Side-chain changes in a nanobody against an Archangiaceae lyase

The target was a lyase protein from Archangiaceae, possibly a single domain of it, and the binder was a 121-residue nanobody.

Target sequence: MTLSAEKLLAIANNYWDSSKDFYLRQETSPRTERLQATWTRELENVERWWSFRDDLQHSLPGFELKLMGSTADAGFRLIAYPILCTQLPRYNWSIVGCISILAPVYTVYAVEYDHTDGKRSQFKAIFEPTRPGMDFPVRVISRKIEETFGFSAVPSDIARTPIPLFVESKEPPHTTLFDALFTSEPASIP

Starting nanobody: QVQLQESGGGLVQAGGSLRLSCAASGRIVSRLALGWFRQAPGKEREFVAAISWSSGYKNYADSVKGRFTISRDNAKNTVYLQMNSLKPEDTAVYYCAASFNFGDPNEYDYWGQGTQVTVSS

Modelled complex:
Amino acid sequence: MTLSAEKLLAIANNYWDSSKDFYLRQETSPRTERLQATWTRELENVERWWSFRDDLQHSLPGFELKLMGSTADAGFRLIAYPILCTQLPRYNWSIVGCISILAPVYTVYAVEYDHTDGKRSQFKAIFEPTRPGMDFPVRVISRKIEETFGFSAVPSDIARTPIPLFVESKEPPHTTLFDALFTSEPASIP
Amino acid sequence: QVQLQESGGGLVQAGGSLRLSCAASGRIVSRLALGWFRQAPGKEREFVAAISWSSGYKNYADSVKGRFTISRDNAKNTVYLQMNSLKPEDTAVYYCAASFNFGDPNEYDYWGQGTQVTVSS
């Protein structure tokens, strides 16, 4: 199957509106209802997501995984936190695998942050996770997603394609396929 | 980073109603599921109901379905639990909680201090 921006947009168009009409009337659109129904089906079988998290955890020594399944998103996120924060150089990032519930695709990106008074702050998404130390968790997460789900990685240029849809707080011309298939707030992690 | 404040608890006779409120503030509130848990003396804390902030997706424990209704007011960052047809076994401390994973009732990361609900027979 050839992955294309046009094919992915056709899928996304089933779940997100091209106008604010329903929002302005304080109504739920048929596309919003379809997204909600998709989340309901995934949450009724959520144990398979917990099993995937546990399986992936066994393959990632040095990282602690958290599963994030916000219904404001269009996918589940697996967040790998480095657990050896006292080593030099200090790791100030986490690797995020995001698996769409709308299309058979995934993406792996990073979130960088500061450490202040024992808390993370200043979260920033890094869509090309190529810094030292990232290669191992990126490859492991990607391989496990492909082995378990048979899903395809979305190339960065396709993911950044602007689309004429409203996704949460994103609107044209700023909305992208990434927002519609994965998350409109990629830096929002615990 | 997320703060939760409950209110609305009190004493009520069996068959009565109460409405609990939970005000949420902090970072990334739009990505949270908010929920209610309760703990009776000598028992483990149990899930009652949850609602996602953005989509309004709701989930209820079997023991409260049809009697309790969870709802939200996004303008006030507040979630409500309307409790109708109350029974003495509903007596408990009710806690508001927030999670990034709506599908896992055991992964709530943020908790309020609790509000007492007492249902007299």

The site centred on the target's Lys66–Met68 strand and the Gly69–Asp73 loop that follows it. Around these lay a helical face carrying Leu43, Val46 and Trp50, a strand with Phe76 and Arg77, and the C-terminal loop from Thr183 to Pro190. The starting nanobody used all three CDRs, setting its Arg31 against the target's Asp73, its CDR2 serines around Thr71 and Ala72, and its CDR3 across the first strand and the helical face. Numbering is sequential along each chain and follows no antibody scheme.

All structures and binding outcomes here were computed, not measured. Each design was made from the best one so far, called the baseline, and compared with it.

1. The R31K variant was predicted to lose affinity for the target. In CDR1, Arg31 made a salt bridge to the target's Asp73, hydrogen-bonded to Ser184 and lay against Met68, Ser70, Ala72 and Glu185. Lysine keeps the charge but lacks the flat guanidinium group and its spread of hydrogen-bond donors, so charge alone was probably not enough. The variant could not be placed reliably on the target, and Arg31 stayed.

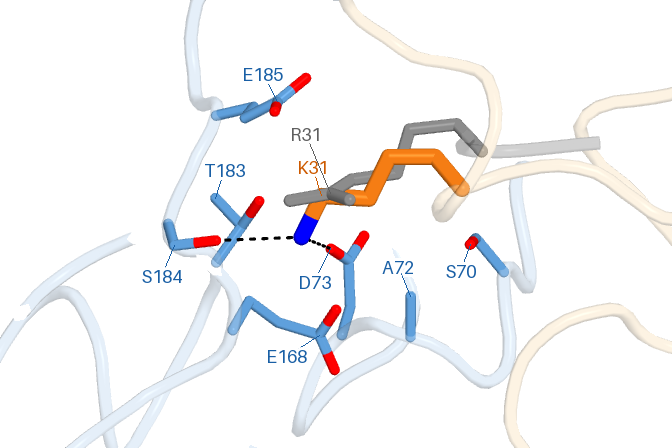
R31K, with the old side chain in gray, the new one in orange and target residues, including Asp73, Ser184 and Glu185, in blue. Here and below, any dashes link polar atoms that lie close in one sampled model; the description keeps to bonds found in a majority of the models.

2. With R31W in the binder, the modelled complex was far less stable. Again there was no trustworthy pose from which to read new contacts. Tryptophan offers a flat surface, but it is bulky and cannot form a salt bridge with the target's Asp73. Taken with the lysine result, this suggested that the position needed both the charge and the shape of arginine.

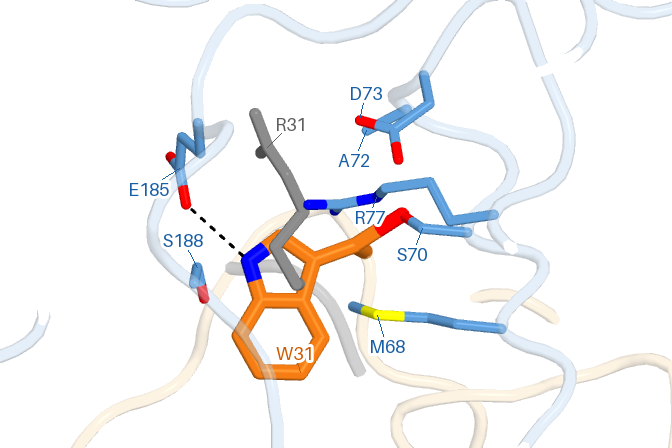
R31W beside target residues including Met68, Asp73, Arg77 and Glu185.

3. G103L was predicted to leave the binder holding the target far more tightly. Gly103 in CDR3 had only grazed the target's Val46 and Trp50, whereas leucine nestled against Leu67, Met68, Gly69 and Phe76. Burying this largely hydrophobic patch was the likely source of the gain. The binder also shifted, gaining hydrogen bonds from its Ser30 to the target's Glu168 and from its Ser54 backbone to Gln36, while its Phe100 eased away from Met68. G103L entered the baseline.

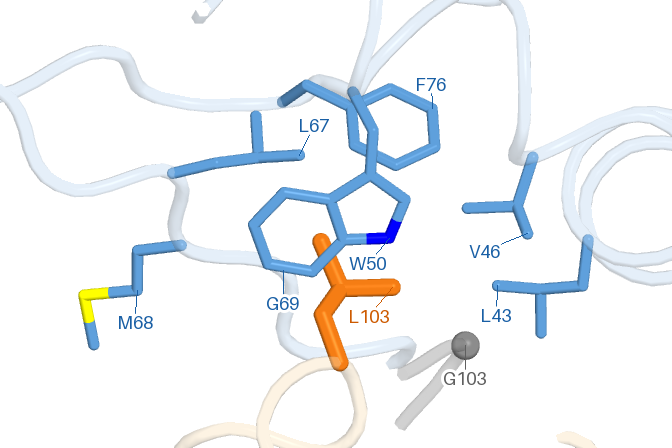
G103L among target residues including Val46, Trp50, Leu67, Met68 and Phe76.

4. The N101F variant lost predicted affinity. Asn101 in CDR3 had hydrogen-bonded to the target's backbone at Leu67 and Gly69 while resting on Met68. Phenylalanine touched all three, along with Val46, Trp50 and Phe76, but its ring could not make those bonds. The extra packing apparently did not compensate for them, or for the polar contacts lost at the binder's Ser30 and Ser54, and the change was dropped.

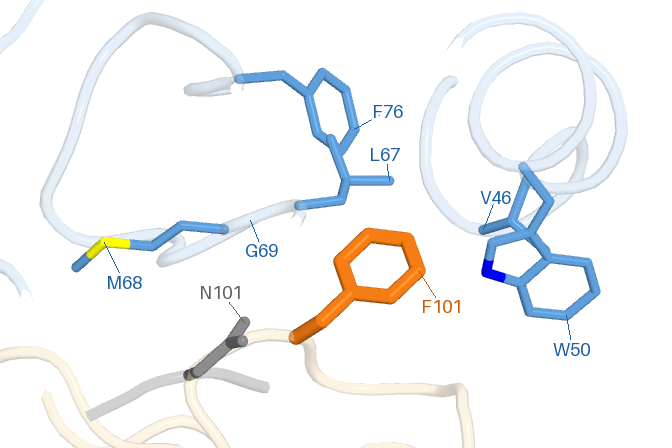
N101F with the target's Val46, Trp50, Leu67, Met68, Gly69 and Phe76.

5. Once the binder carried S55T, the complex was computed to be less stable. Ser55 in CDR2 had sat against the target's Gln36 and Thr71. Threonine kept only the Thr71 contact, adding a hydrogen bond there, and the binder moved so that its Ser54 lost bonds to Gln36 and the Thr71 backbone. The extra methyl group may have been awkward in a closely fitted turn, and serine was retained.

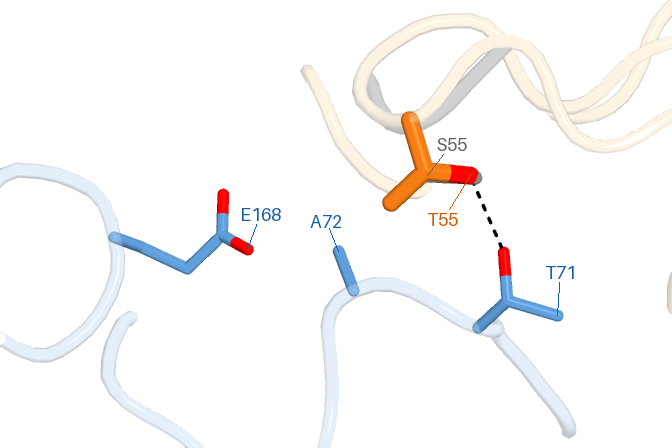
S55T near the target's Thr71, Ala72 and Glu168, with the old binder laid onto the new pose.

6. N101Q left the binder with a weaker predicted hold on the target. Glutamine touched the target's Leu67 but made neither of asparagine's bonds to the backbone, and the binder's neighbouring Phe102 lost its main-chain hydrogen bond to Gly69. The amide was the same, only one methylene farther out, which suggested that reach mattered as much as chemistry. The baseline kept Asn101.

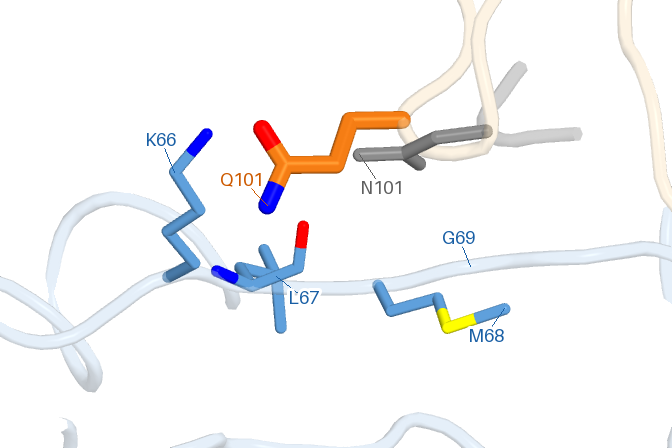
N101Q alongside the target's Lys66, Leu67, Met68 and Gly69.

7. The S52I variant was predicted to lose a great deal of affinity and was set aside. Ser52 in CDR2 both hydrogen-bonded to the target's Thr71 and fitted against it. Isoleucine removed the hydroxyl and added branched bulk, plausibly more than the space allowed, although the modelled arrangement was too uncertain to show where it went.

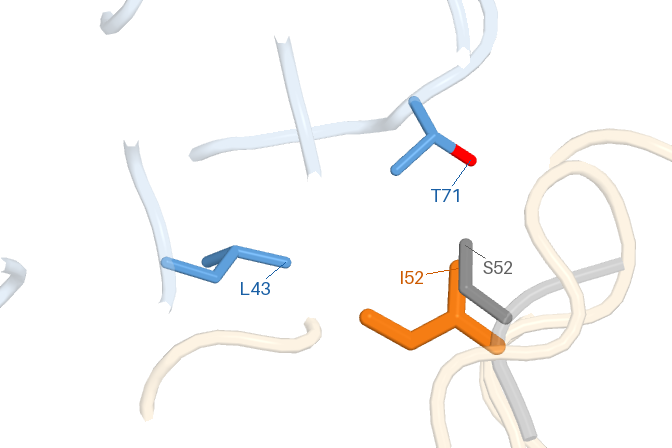
S52I with the target's Leu43 and Thr71.

8. With F100L, the modelled complex was about as stable as before. Phe100 in CDR3 only brushed the target's Met68, Gly69 and Ser70, and leucine did the same, so the aromatic ring seemed to contribute little in this pose. A new hydrogen bond from the binder's Arg31 to the target's Thr183 brought no clear benefit, and the baseline stood.

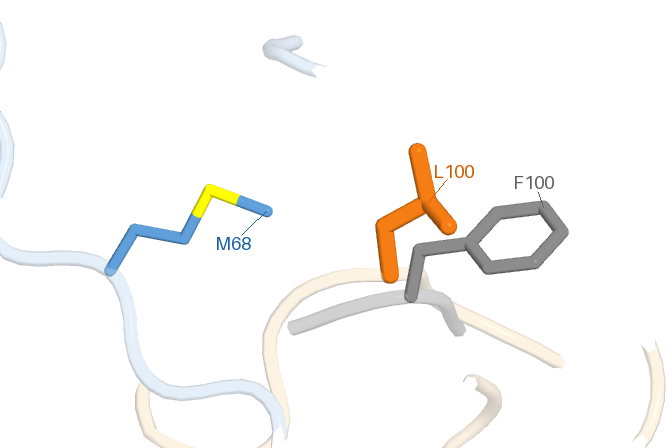
F100L next to the target's Met68.

9. N101D was expected to leave the nanobody binding less tightly. Aspartate is nearly the same size as asparagine, but it is charged and has no side-chain NH2 to donate a hydrogen bond. It gave up the target's Leu67 and Gly69 backbone for a salt bridge with Arg53, and the binder shifted, losing the bond from its Ser30 to Glu168 among other contacts. The ion pair appeared to be a poor exchange, and the change was not kept.

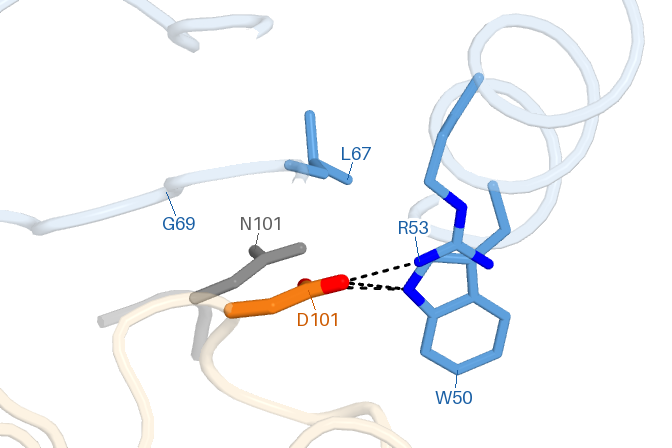
N101D with the target's Trp50, Arg53, Leu67 and Gly69, the old binder superimposed on the new pose.

10. The S30R variant roughly kept the predicted affinity of the baseline. Ser30 in CDR1 had hydrogen-bonded to the target's Glu168, while arginine lay against Tyr23 instead, without forming a salt bridge to the glutamate. Either the two contacts were of similar worth or neither mattered much. Ser30 remained.

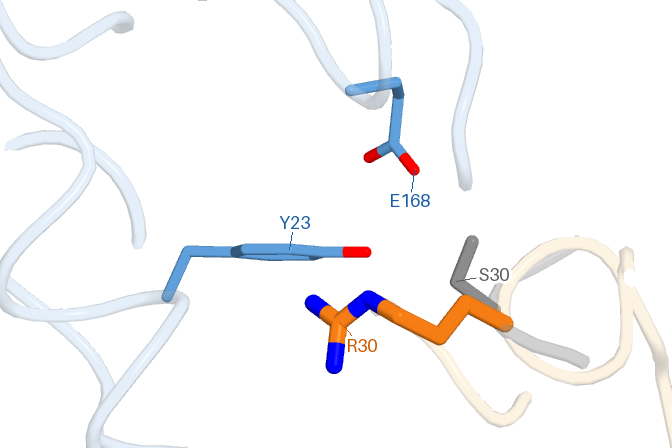
S30R with the target's Tyr23 and Glu168.

11. When the binder acquired N101Y, the computed complex became far less stable. No dependable pose emerged, so the contacts could not explain the size of the loss. Tyrosine has a hydroxyl, but at the far end of a large ring it was presumably unable to replace the short amide's bonds to the target's Leu67 and Gly69. The baseline was unchanged.

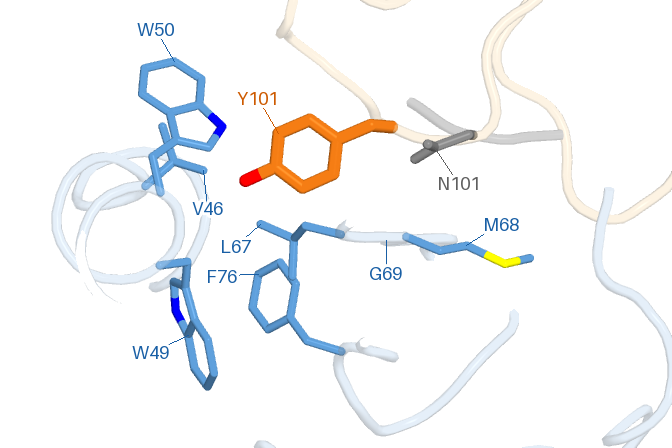
N101Y among target residues including Trp49, Trp50, Leu67, Gly69 and Phe76.

12. F100R tightened the binder's predicted grip on the target. Where phenylalanine had made only glancing contact, arginine reached the target's C-terminal loop and hydrogen-bonded to Ser188. Since leucine had made little difference here, the gain probably came from a long polar side chain finding a partner that neither hydrophobic residue could bond to. F100R joined G103L in the baseline.

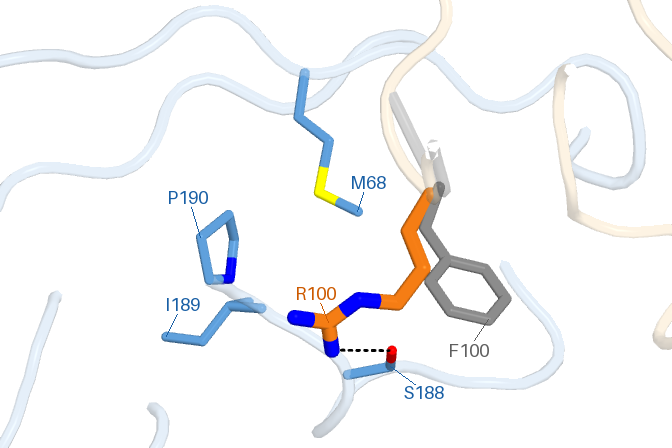
F100R with the target's Met68, Ser188, Ile189 and Pro190.

13. The S52Y variant showed a large drop in predicted affinity. Tyrosine lay against the target's Leu43 and Thr71 but lost serine's hydrogen bond to Thr71. Additional contacts from the binder's Phe102 to the target's Trp39, Gly69 and Ser70 did not rescue it. As with isoleucine, the likely need was for a small residue with its hydroxyl close to the backbone, and Ser52 stayed.

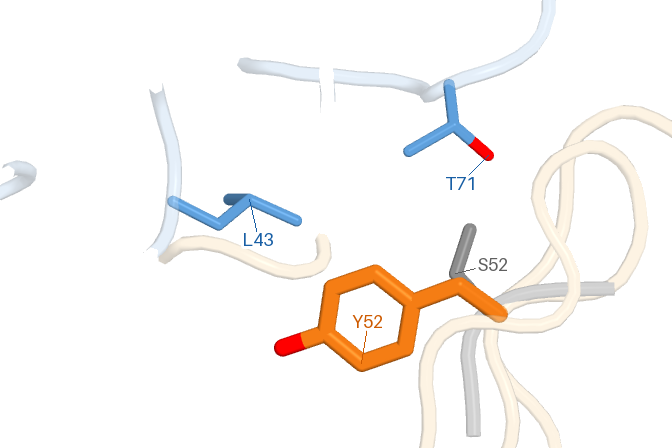
S52Y beside the target's Leu43 and Thr71.

14. With L103G, the complex was predicted to be far less stable. The restored glycine lost leucine's packing against the target's Leu67, Met68, Gly69 and Phe76 and merely skimmed Trp50, while the binder's Ser55 lost a hydrogen bond to Thr71. Even with Arg100 present, the binder evidently depended on covering this hydrophobic patch, and glycine may also have loosened CDR3. Leu103 was kept.

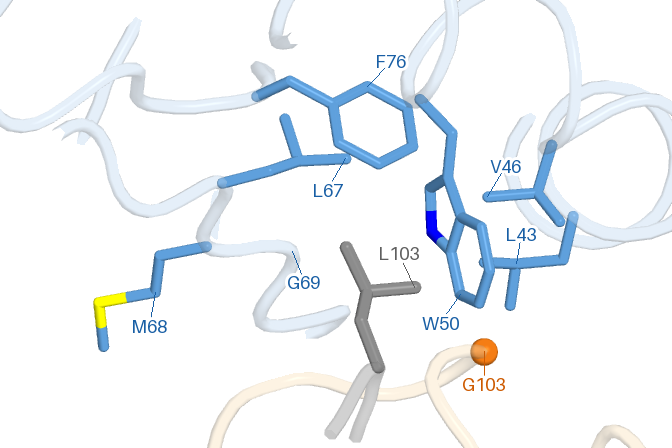
L103G among target residues including Trp50, Leu67, Met68, Gly69 and Phe76.

15. N101F, now on the baseline containing Arg100, left the modelled binding far weaker. This time the ring settled against the target's Met68, Ser188, Ile189 and Pro190, and the binder's Asp104 gained a salt bridge to Lys66. Phenylalanine had thus found two different resting places and forfeited the bonds to the Leu67 and Gly69 backbone in both, making that loss the likeliest common cause. The change was discarded.

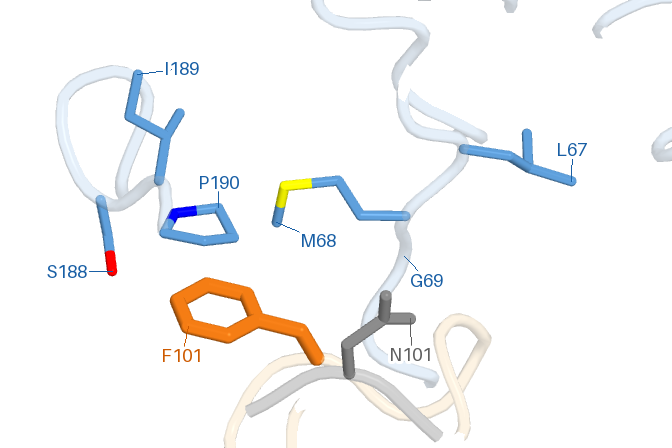
N101F with the target's Leu67–Gly69 and Ser188–Pro190 segments.

16. The E107D variant was predicted to gain affinity. Glu107 in CDR3, paired with the target's Arg53 at the start, by now formed a salt bridge with Lys66. Aspartate preserved that bridge and also packed against the lysine. The shorter acid may have made a snugger pair with less flexibility to lose on binding, and the change was carried forward.

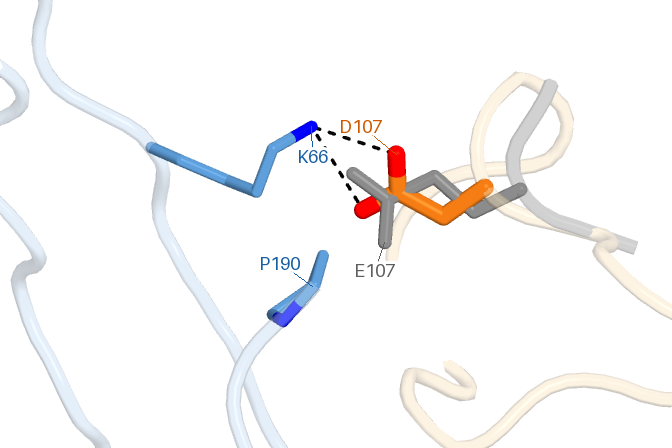
E107D with the target's Lys66 and Pro190.

The best design overall was F100R+G103L+E107D. It was predicted to bind far better than the starting nanobody, and its interface was modelled with confidence.

Final nanobody: QVQLQESGGGLVQAGGSLRLSCAASGRIVSRLALGWFRQAPGKEREFVAAISWSSGYKNYADSVKGRFTISRDNAKNTVYLQMNSLKPEDTAVYYCAASRNFLDPNDYDYWGQGTQVTVSS

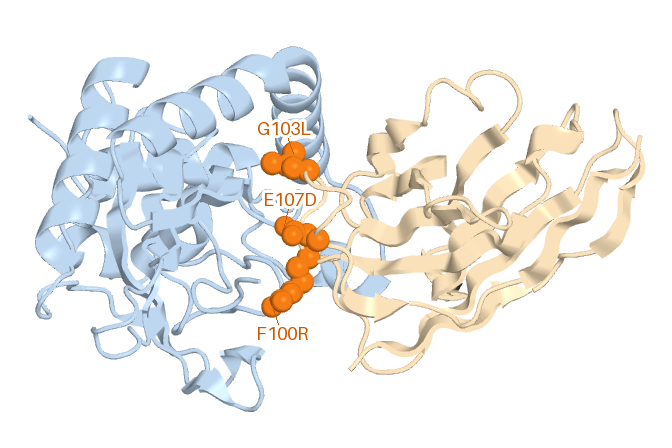
The whole final complex, with the target in pale blue, the binder in pale orange and the side chains changed by F100R+G103L+E107D as orange spheres.

Against this target, the predictions favored a CDR3 that combined hydrophobic packing with precise backbone recognition. Leucine at binder position 103 covered the target's Leu67, Met68 and Phe76, while asparagine at 101 and the main chain of Phe102 hydrogen-bonded to the backbone of the Leu67–Gly69 stretch. Flanking these, the preferred residues were arginine at 100, long enough to reach the target's Ser188 and the Ile189 backbone, and the short acid aspartate at 107, opposite Lys66. In the other loops, the predictions favored arginine at 31 against the target's acidic Asp73 and Glu185, and small serines at 52 and 55 around Thr71. Position 30 accepted either serine or arginine.

The changes to avoid, by the same predictions, were glycine at 103, added bulk at 52 or 55, and aromatic rings at 31 or 101. Even the conservative R31K, N101Q and N101D were disfavored, which suggested that these polar anchors needed a particular side-chain length and donor geometry.